# Refining a minibinder against a polyketide cyclase/dehydrase

The starting design is a 73-residue minibinder that rests two helices on a polyketide cyclase/dehydrase from Actinomycetes.

Target sequence: MGAHSTNYAPLMKPMSFERTIAAPVESVWAALTDIPRRAELFSKIDVVEPLTDGPFGLGTRWRETRTVYGQSSSANVEVVELDAPHRFLTESVVGPRSTMEYVLLPARDGASTTVRVTSETTGGSLIYKIGEALGRSRITQCIVENNTQDLIDLAHDCESRRAS

Starting design: MFRLDDDEDSEELQFVLQMAKILLSMLFGDGGPNIFHLDFDNNRLSLSFTSKATPEQRRLAERFVDTIREALQ

Modelled complex:
Amino acid sequence: MGAHSTNYAPLMKPMSFERTIAAPVESVWAALTDIPRRAELFSKIDVVEPLTDGPFGLGTRWRETRTVYGQSSSANVEVVELDAPHRFLTESVVGPRSTMEYVLLPARDGASTTVRVTSETTGGSLIYKIGEALGRSRITQCIVENNTQDLIDLAHDCESRRAS
Amino acid sequence: MFRLDDDEDSEELQFVLQMAKILLSMLFGDGGPNIFHLDFDNNRLSLSFTSKATPEQRRLAERFVDTIREALQ
Repeated sequence: MGAHSTNYAPLMKPMSFERTIAAPVESVWAALTDIPRRAELFSKIDVVEPLTDGPFGLGTRWRETRTVYGQSSSANVEVVELDAPHRFLTESVVGPRSTMEYVLLPARDGASTTVRVTSETTGGSLIYKIGEALGRSRITQCIVENNTQDLIDLAHDCESRRAS
Repeated sequence: MFRLDDDEDSEELQFVLQMAKILLSMLFGDGGPNIFHLDFDNNRLSLSFTSKATPEQRRLAERFVDTIREALQ
């Protein structure tokens, strides 16, 4: 086996997803960062287990479990950068190291917010070799499906609350 | 600090196993979990099937797993 601890490479290029949500930035931020409610809000999340106490902030950690094509997958997630209510960056390790950057861009009138999510995954030589053999397109499909649905769910939650 | 030991390799291998299960399940759609079992033990990838697996599903899954085995070489 190769020396994977000294050579980390992207499994694929960073991927970005956007959705404009008809809600103010503060409302979108509150929904997105409500860690105890994530499993209720996001249809693809089965279980969320908080790992730290206190309000959402730098160093907040949780364990998140999803089912992907019938297979259960769990990750520990930590907030490693934060600029409320506009940006945070999470880091998780599920074999490879993954980062997710969330950027919230309010419209000039304050009535809507564009959420941009950027996903990046890196791994050692074994993970890279498997990605080459299996074709990155299937792995990409899983990432696209999960992130796209998460943004749909977030918008639904935020837009439903606004109607009340 | 860094480990080229079993813990680091085990985490990568567990991810590979998890990805293989997901990708194979994509081939069978909603029925995947009821059709096969894939496990990784003693550096060997093993594939077995439930009674619900059709001969074609078995052939497709075996070819998929062989591709993974070659990549692990």

Binder helix 1 supplies most of the interface. Its L13, F15, V16, M19 and L23 cover a hydrophobic, helical surface formed by target L126, I127, I130, L134 and I139. Alongside them, binder Q18, K21, I22, S25 and M26 follow the target's strands and loop from V68 to S72. Binder helix 2 adds F64, T67, I68, A71 and L72, which lie against the target between L126 and L134.

Every structure and outcome here is computed, and none is measured. Each step applies substitutions to the template, meaning the best design so far.

## 1. Q18->N/S25->P/F64->Y

The predicted effect of Q18->N/S25->P/F64->Y is negative. The variant cannot be placed reliably on the target, so its contacts are unknown. In the template, binder Q18 hydrogen-bonds to the backbone of target S72, and binder S25 to target Q71 and the Y69 backbone. Proline lacks a hydroxyl and disrupts helices, while asparagine has less reach than glutamine, so either could contribute.

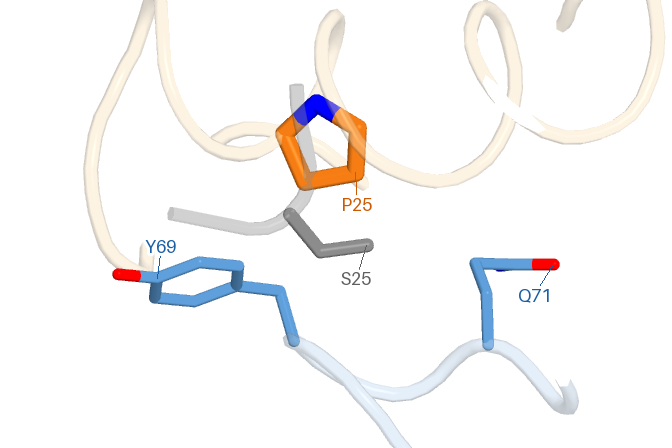
Binder S25->P is shown with target Y69 and Q71, the old side chain in gray, the new in orange and the target residues in blue. In every panel, a dashed line is a polar contact in that particular model; the text counts only contacts that most of the models share.

## 2. M1->G/E12->H/F64->Y

M1->G/E12->H/F64->Y is level with the template by the score and is not kept. Binder H12 retains target I127 and reaches target G95, but lacks the glutamate's hydrogen bond to the target's G124 backbone. Binder L13 leaves target L126. Binder Y64 meets target L134 as phenylalanine does, and position 1 makes no lasting contact.

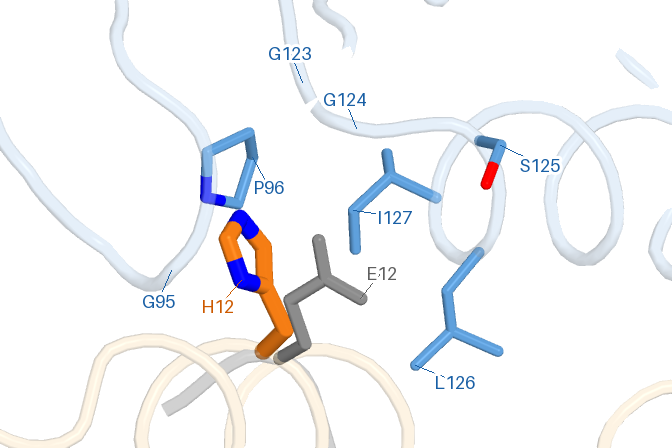
Binder E12->H is shown with target G95, G124 and I127.

## 3. L27->I

L27->I is computed to be neutral, and the template stays. Binder L27 only grazes target R138, and isoleucine has no persistent partner, so there is probably little to lose.

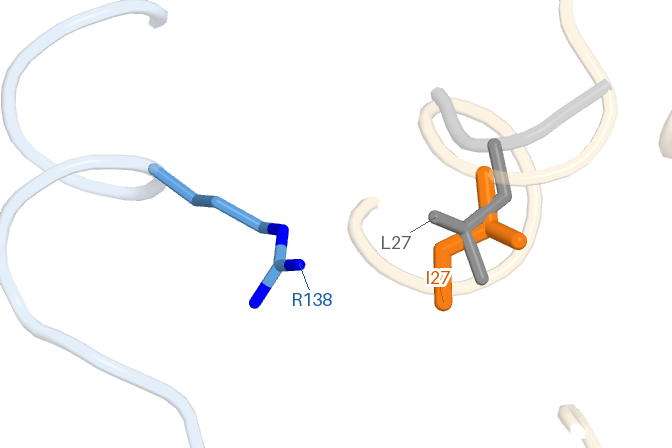
Binder L27->I appears beside target R138.

## 4. L23->V

L23->V is predicted to bind far better and gives the new template. Leucine lies against target L134 and R138, whereas valine keeps only the latter. Elsewhere, binder Q18 gains a hydrogen bond to target S73.

Because this substitution stands alone, the gain belongs to it. A plausible inference is that leucine crowds the site, and the shorter valine lets helix 1 settle more comfortably against the target's strand.

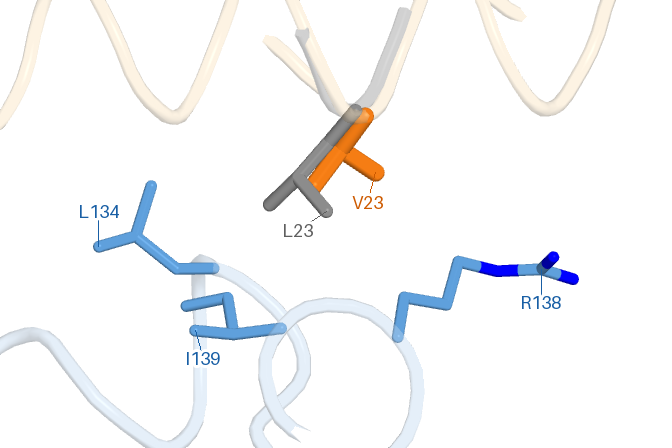
Binder L23->V is shown with target L134, R138 and I139.

## 5. L13->I/L27->F/L72->F

L13->I/L27->F/L72->F is inferior by the score and is dropped. Binder I13 loses target L126, binder F72 meets target L126 in place of I130, and binder F27 stays on target R138. Hydrogen bonds also disappear between binder E12 and target G124, and between binder A71 and target K129. The altered shapes may shift the helices, even though each side chain remains hydrophobic.

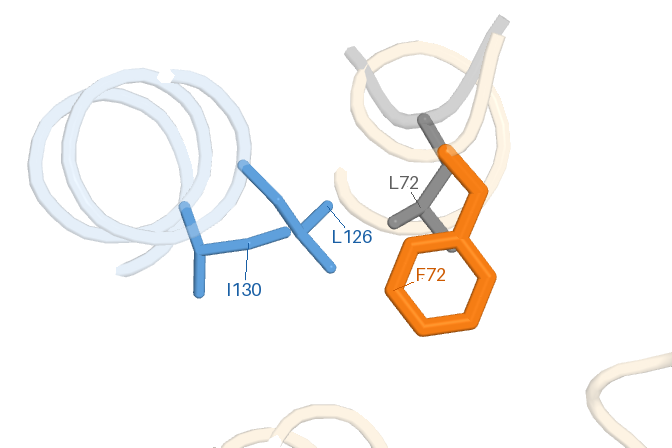
Binder L72->F appears with target L126 and I130.

## 6. M19->L/F28->L/N34->K

M19->L/F28->L/N34->K brings a predicted gain, and all three substitutions enter the template. Binder L19 touches target L134 just as methionine does, while binder positions 28 and 34 have no stable partner before or after. The contacts do not explain the gain. Leucine's lower flexibility at position 19 might help, but so might effects within the binder's own fold.

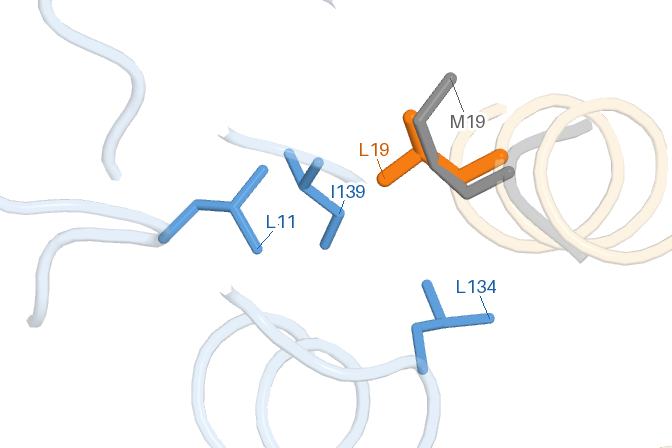
Binder M19->L is drawn with target L11, L134 and I139.

## 7. Q18->L/P33->I/T67->W

Q18->L/P33->I/T67->W is computed to be unfavorable and is set aside. Binder L18 still touches target S73, but cannot make glutamine's hydrogen bonds to that residue and the target's S72 backbone. Binder I33 gives up proline's contact with target G70. Binder W67 adds a hydrogen bond to the backbone of target A133, apparently too little to compensate.

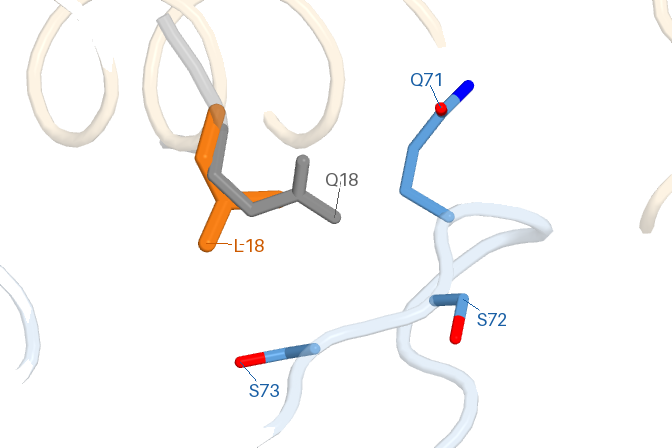
Binder Q18->L is shown with target Q71, S72 and S73.

## 8. E12->Y/I22->F

E12->Y/I22->F produces a large predicted loss, so the template stands. No trustworthy arrangement of the complex emerges. In the template, binder E12 touches target I127, and binder I22 fits against target V68 and Q71. An aromatic ring may be too bulky at either site, but the two effects cannot be separated.

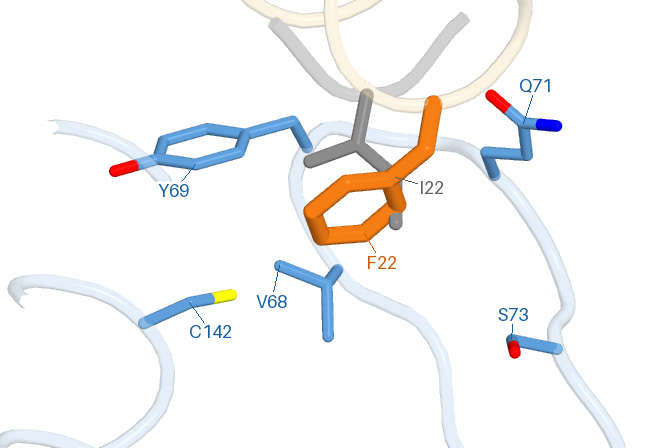
Binder I22->F appears with target V68, Y69 and Q71.

## 9. E12->D/A20->V/M26->Q

E12->D/A20->V/M26->Q is predicted to bind worse and is discarded. Binder M26 spans target Y69, R138, Q141 and C142, whereas glutamine keeps only the tyrosine, to which it hydrogen-bonds. The shorter binder D12 loses target I127. Binder V20 reaches target I130, but binder V23 leaves target R138. The lost packing probably outweighs the additions.

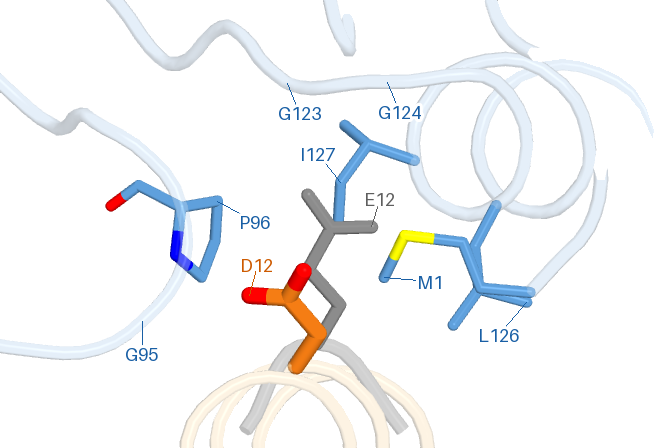
Binder E12->D is drawn with target G95, P96, L126 and I127.

## 10. M26->Y/F64->M/L72->I

For M26->Y/F64->M/L72->I the predicted effect is negative, leaving the template unchanged. Binder Y26 holds target Y69 and Q141 but misses R138 and C142. Binder M64 keeps target L134, and binder I72 trades target I130 for L126. A rigid ring may follow the surface around binder position 26 less well than methionine, although binder Q18 also loses its hydrogen bond to target S73.

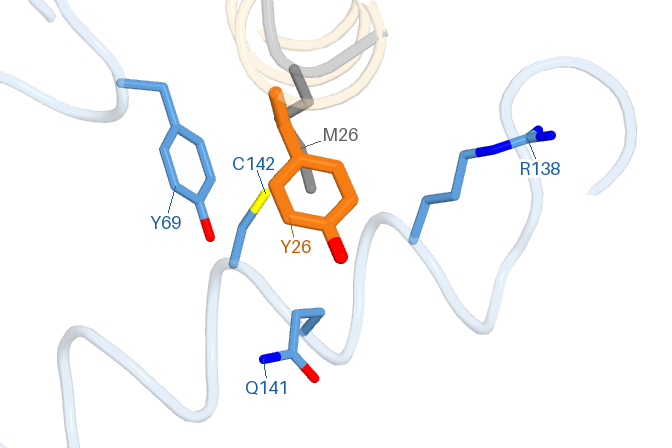
Binder M26->Y is shown with target Y69, R138, Q141 and C142.

## 11. V16->I/F64->R/L72->I

V16->I/F64->R/L72->I leaves predicted binding about the same and is not adopted. Binder I16 keeps target I130 and adds L126, which binder I72 also meets. Binder R64 hydrogen-bonds to the backbone of target L134 but brings its positive charge close to target R138. The new contacts and the repulsion may cancel.

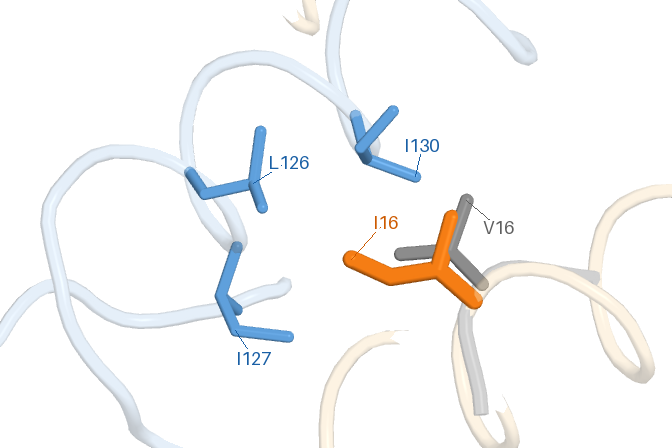
Binder V16->I appears with target L126, I127 and I130.

## 12. E12->L/A71->V

E12->L/A71->V is superior by the score and becomes the template. Binder L12 covers target L126 as well as I127. Binder V71 rests on target K129 and I130, replacing alanine's backbone hydrogen bond to that lysine. Binder F2, E11 and L19 pick up target L126, V94 and L11, respectively, while binder Q18 loses its bond to target S72.

Both substitutions add nonpolar surface beside the target's hydrophobic helix. This likely explains the gain, though neither can be credited alone.

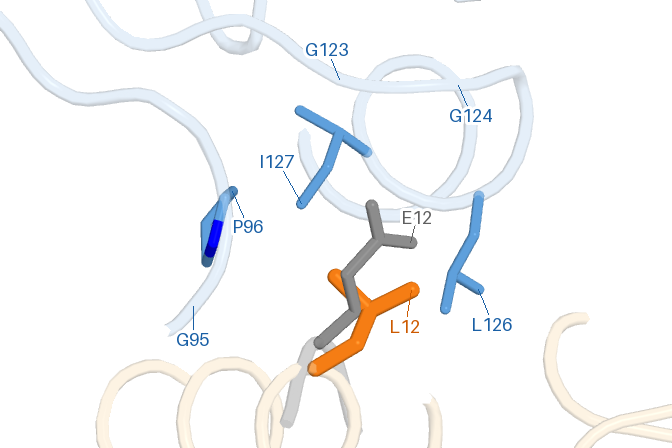
Binder E12->L is drawn with target G124, L126 and I127.

## 13. L12->G/K21->F

L12->G/K21->F is computed to be strongly unfavorable and is rejected. Glycine removes the side chain covering target L126 and I127, and also tends to destabilize helices. Binder F21 still meets target Q71, but hydrogen bonds vanish from binder S25 to target Q71 and from binder Q18 to target S73. Both the hydrophobic and polar parts of the interface seem to suffer.

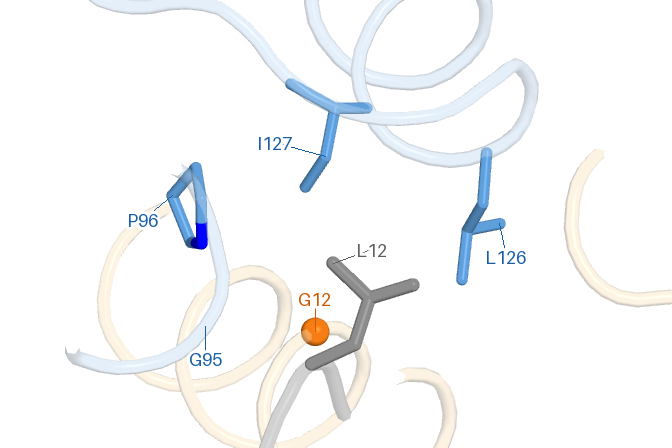
Binder L12->G is shown with target G95, L126 and I127.

## 14. V23->F

V23->F is predicted to bind far worse, so valine stays. In this template, valine touches target L134 and R138. Phenylalanine also reaches target I139 and C142, but binder M26 loses target Q141, binder E11 loses target V94, and the hydrogen bond from binder Q18 moves from target S73 to S72.

Together with step 4, this suggests that space is limited here. A larger side chain can touch more of the target while displacing its neighbors.

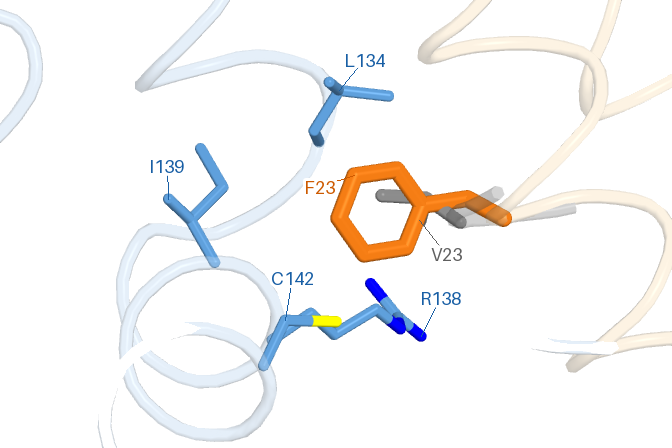
Binder V23->F appears with target L134, R138, I139 and C142.

## 15. M26->D

M26->D causes a large predicted loss and is not kept. Aspartate stays on target Y69 and forms a salt bridge with target R138, yet abandons target Q141 and C142. The charge pair probably cannot repay the lost packing and the cost of drawing a carboxylate out of water. A preference for a long, flexible, nonpolar side chain also fits steps 9 and 10.

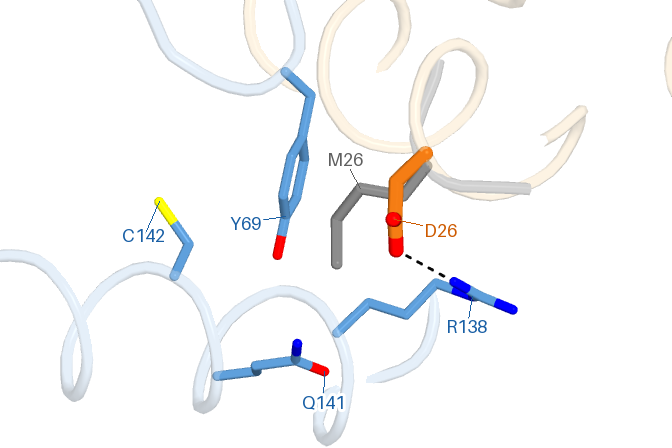
Binder M26->D is drawn with target Y69, R138, Q141 and C142.

## 16. L27->Y

The predicted effect of L27->Y is negligible, and leucine remains. Tyrosine preserves the contact with target R138 and adds a hydrogen bond to the target's L134 backbone, while binder Q18 loses its bond to target S73. These changes may offset each other. As in step 3, the position appears tolerant.

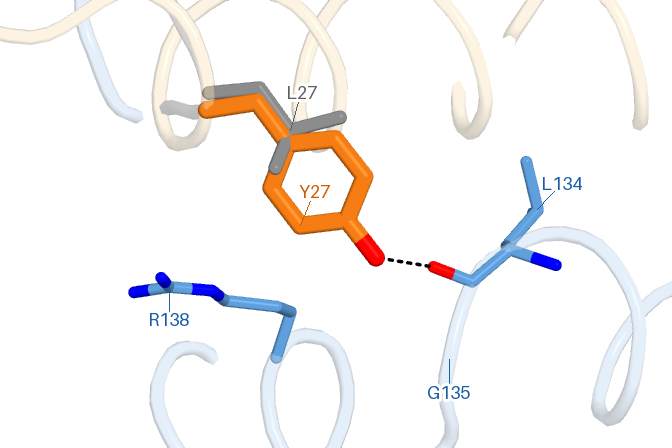
Binder L27->Y is shown with target L134, G135 and R138.

## 17. F2->N

F2->N roughly ties with the template by the score and is not carried forward. Binder F2 touches target L126 from a loop, and asparagine lets that contact go. It may be dispensable because binder L12 and L72 also cover the same target residue.

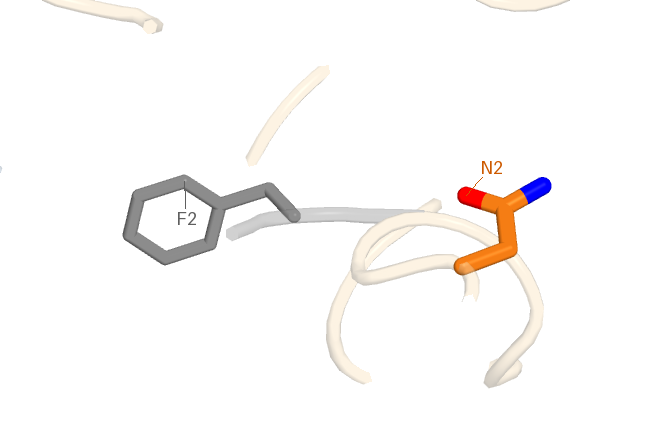
Binder F2->N is shown with the old binder laid onto the new pose and no target residue close enough to draw.

## 18. F15->Y/L19->Y/S25->D

F15->Y/L19->Y/S25->D is far inferior by the score and is dropped. Its placement is too uncertain to give contacts. In the template, binder F15 lies on target P96 and I127, binder L19 lies on target L11 and L134, and binder S25 hydrogen-bonds to target Q71. The tyrosines may bring unwelcome bulk and polarity into nonpolar sites, and aspartate may suit the serine's site poorly.

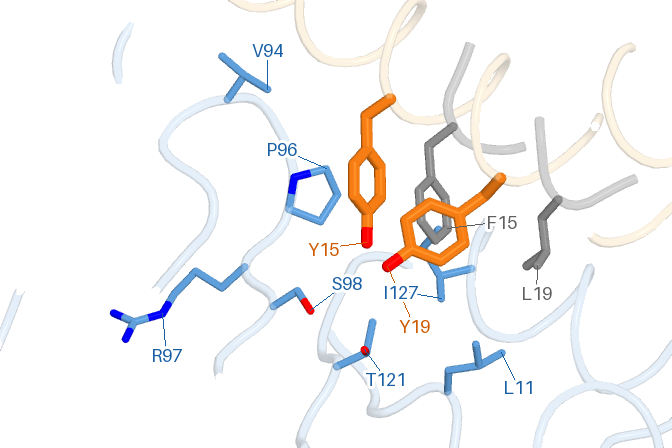
Binder F15->Y/L19->Y appears with target L11, V94, P96 and I127.

## The resulting design

The best design is the template from step 12. It carries E12->L/M19->L/L23->V/F28->L/N34->K/A71->V, has a confidently modelled interface, and is predicted to bind far better than the start.

Final design: MFRLDDDEDSELLQFVLQLAKIVLSMLLGDGGPKIFHLDFDNNRLSLSFTSKATPEQRRLAERFVDTIREVLQ

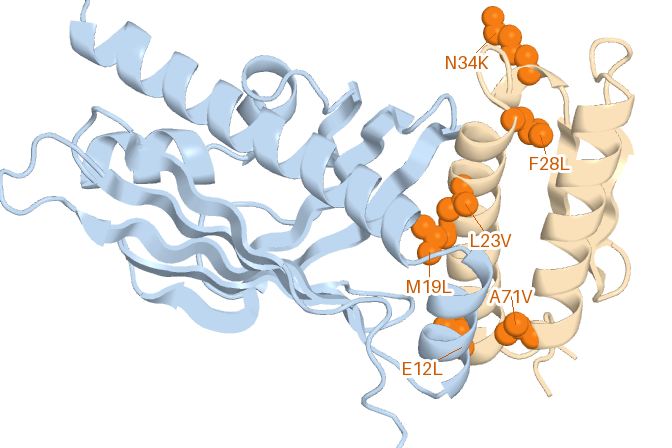
The whole final complex is shown with the target in pale blue, the binder in pale orange and the side chains that differ from the start as orange spheres.

## What this target wants from a binder

The clearest preferences come from single substitutions. The predictions favor a small hydrophobic valine at binder position 23, facing target L134 and R138, over leucine or phenylalanine. At binder position 26 they favor methionine, which stretches across target Y69, R138, Q141 and C142.

Combined substitutions give less direct support to aliphatic binder L12, L19 and V71 against the target's hydrophobic helix. They are also consistent with keeping nonpolar binder F15 and I22, and with keeping binder Q18 and S25 as neutral hydrogen-bonding partners for target S73 and Q71. Binder positions 2 and 27 tolerate change, as position 64 appears to.

The predictions argue against bulk at binder position 23 and a short, charged side chain at 26, even when these create new contacts. More tentatively, they disfavor glycine or proline within helix 1, aromatic rings at binder positions 19 and 22, and removing the polar groups that face the target's strand.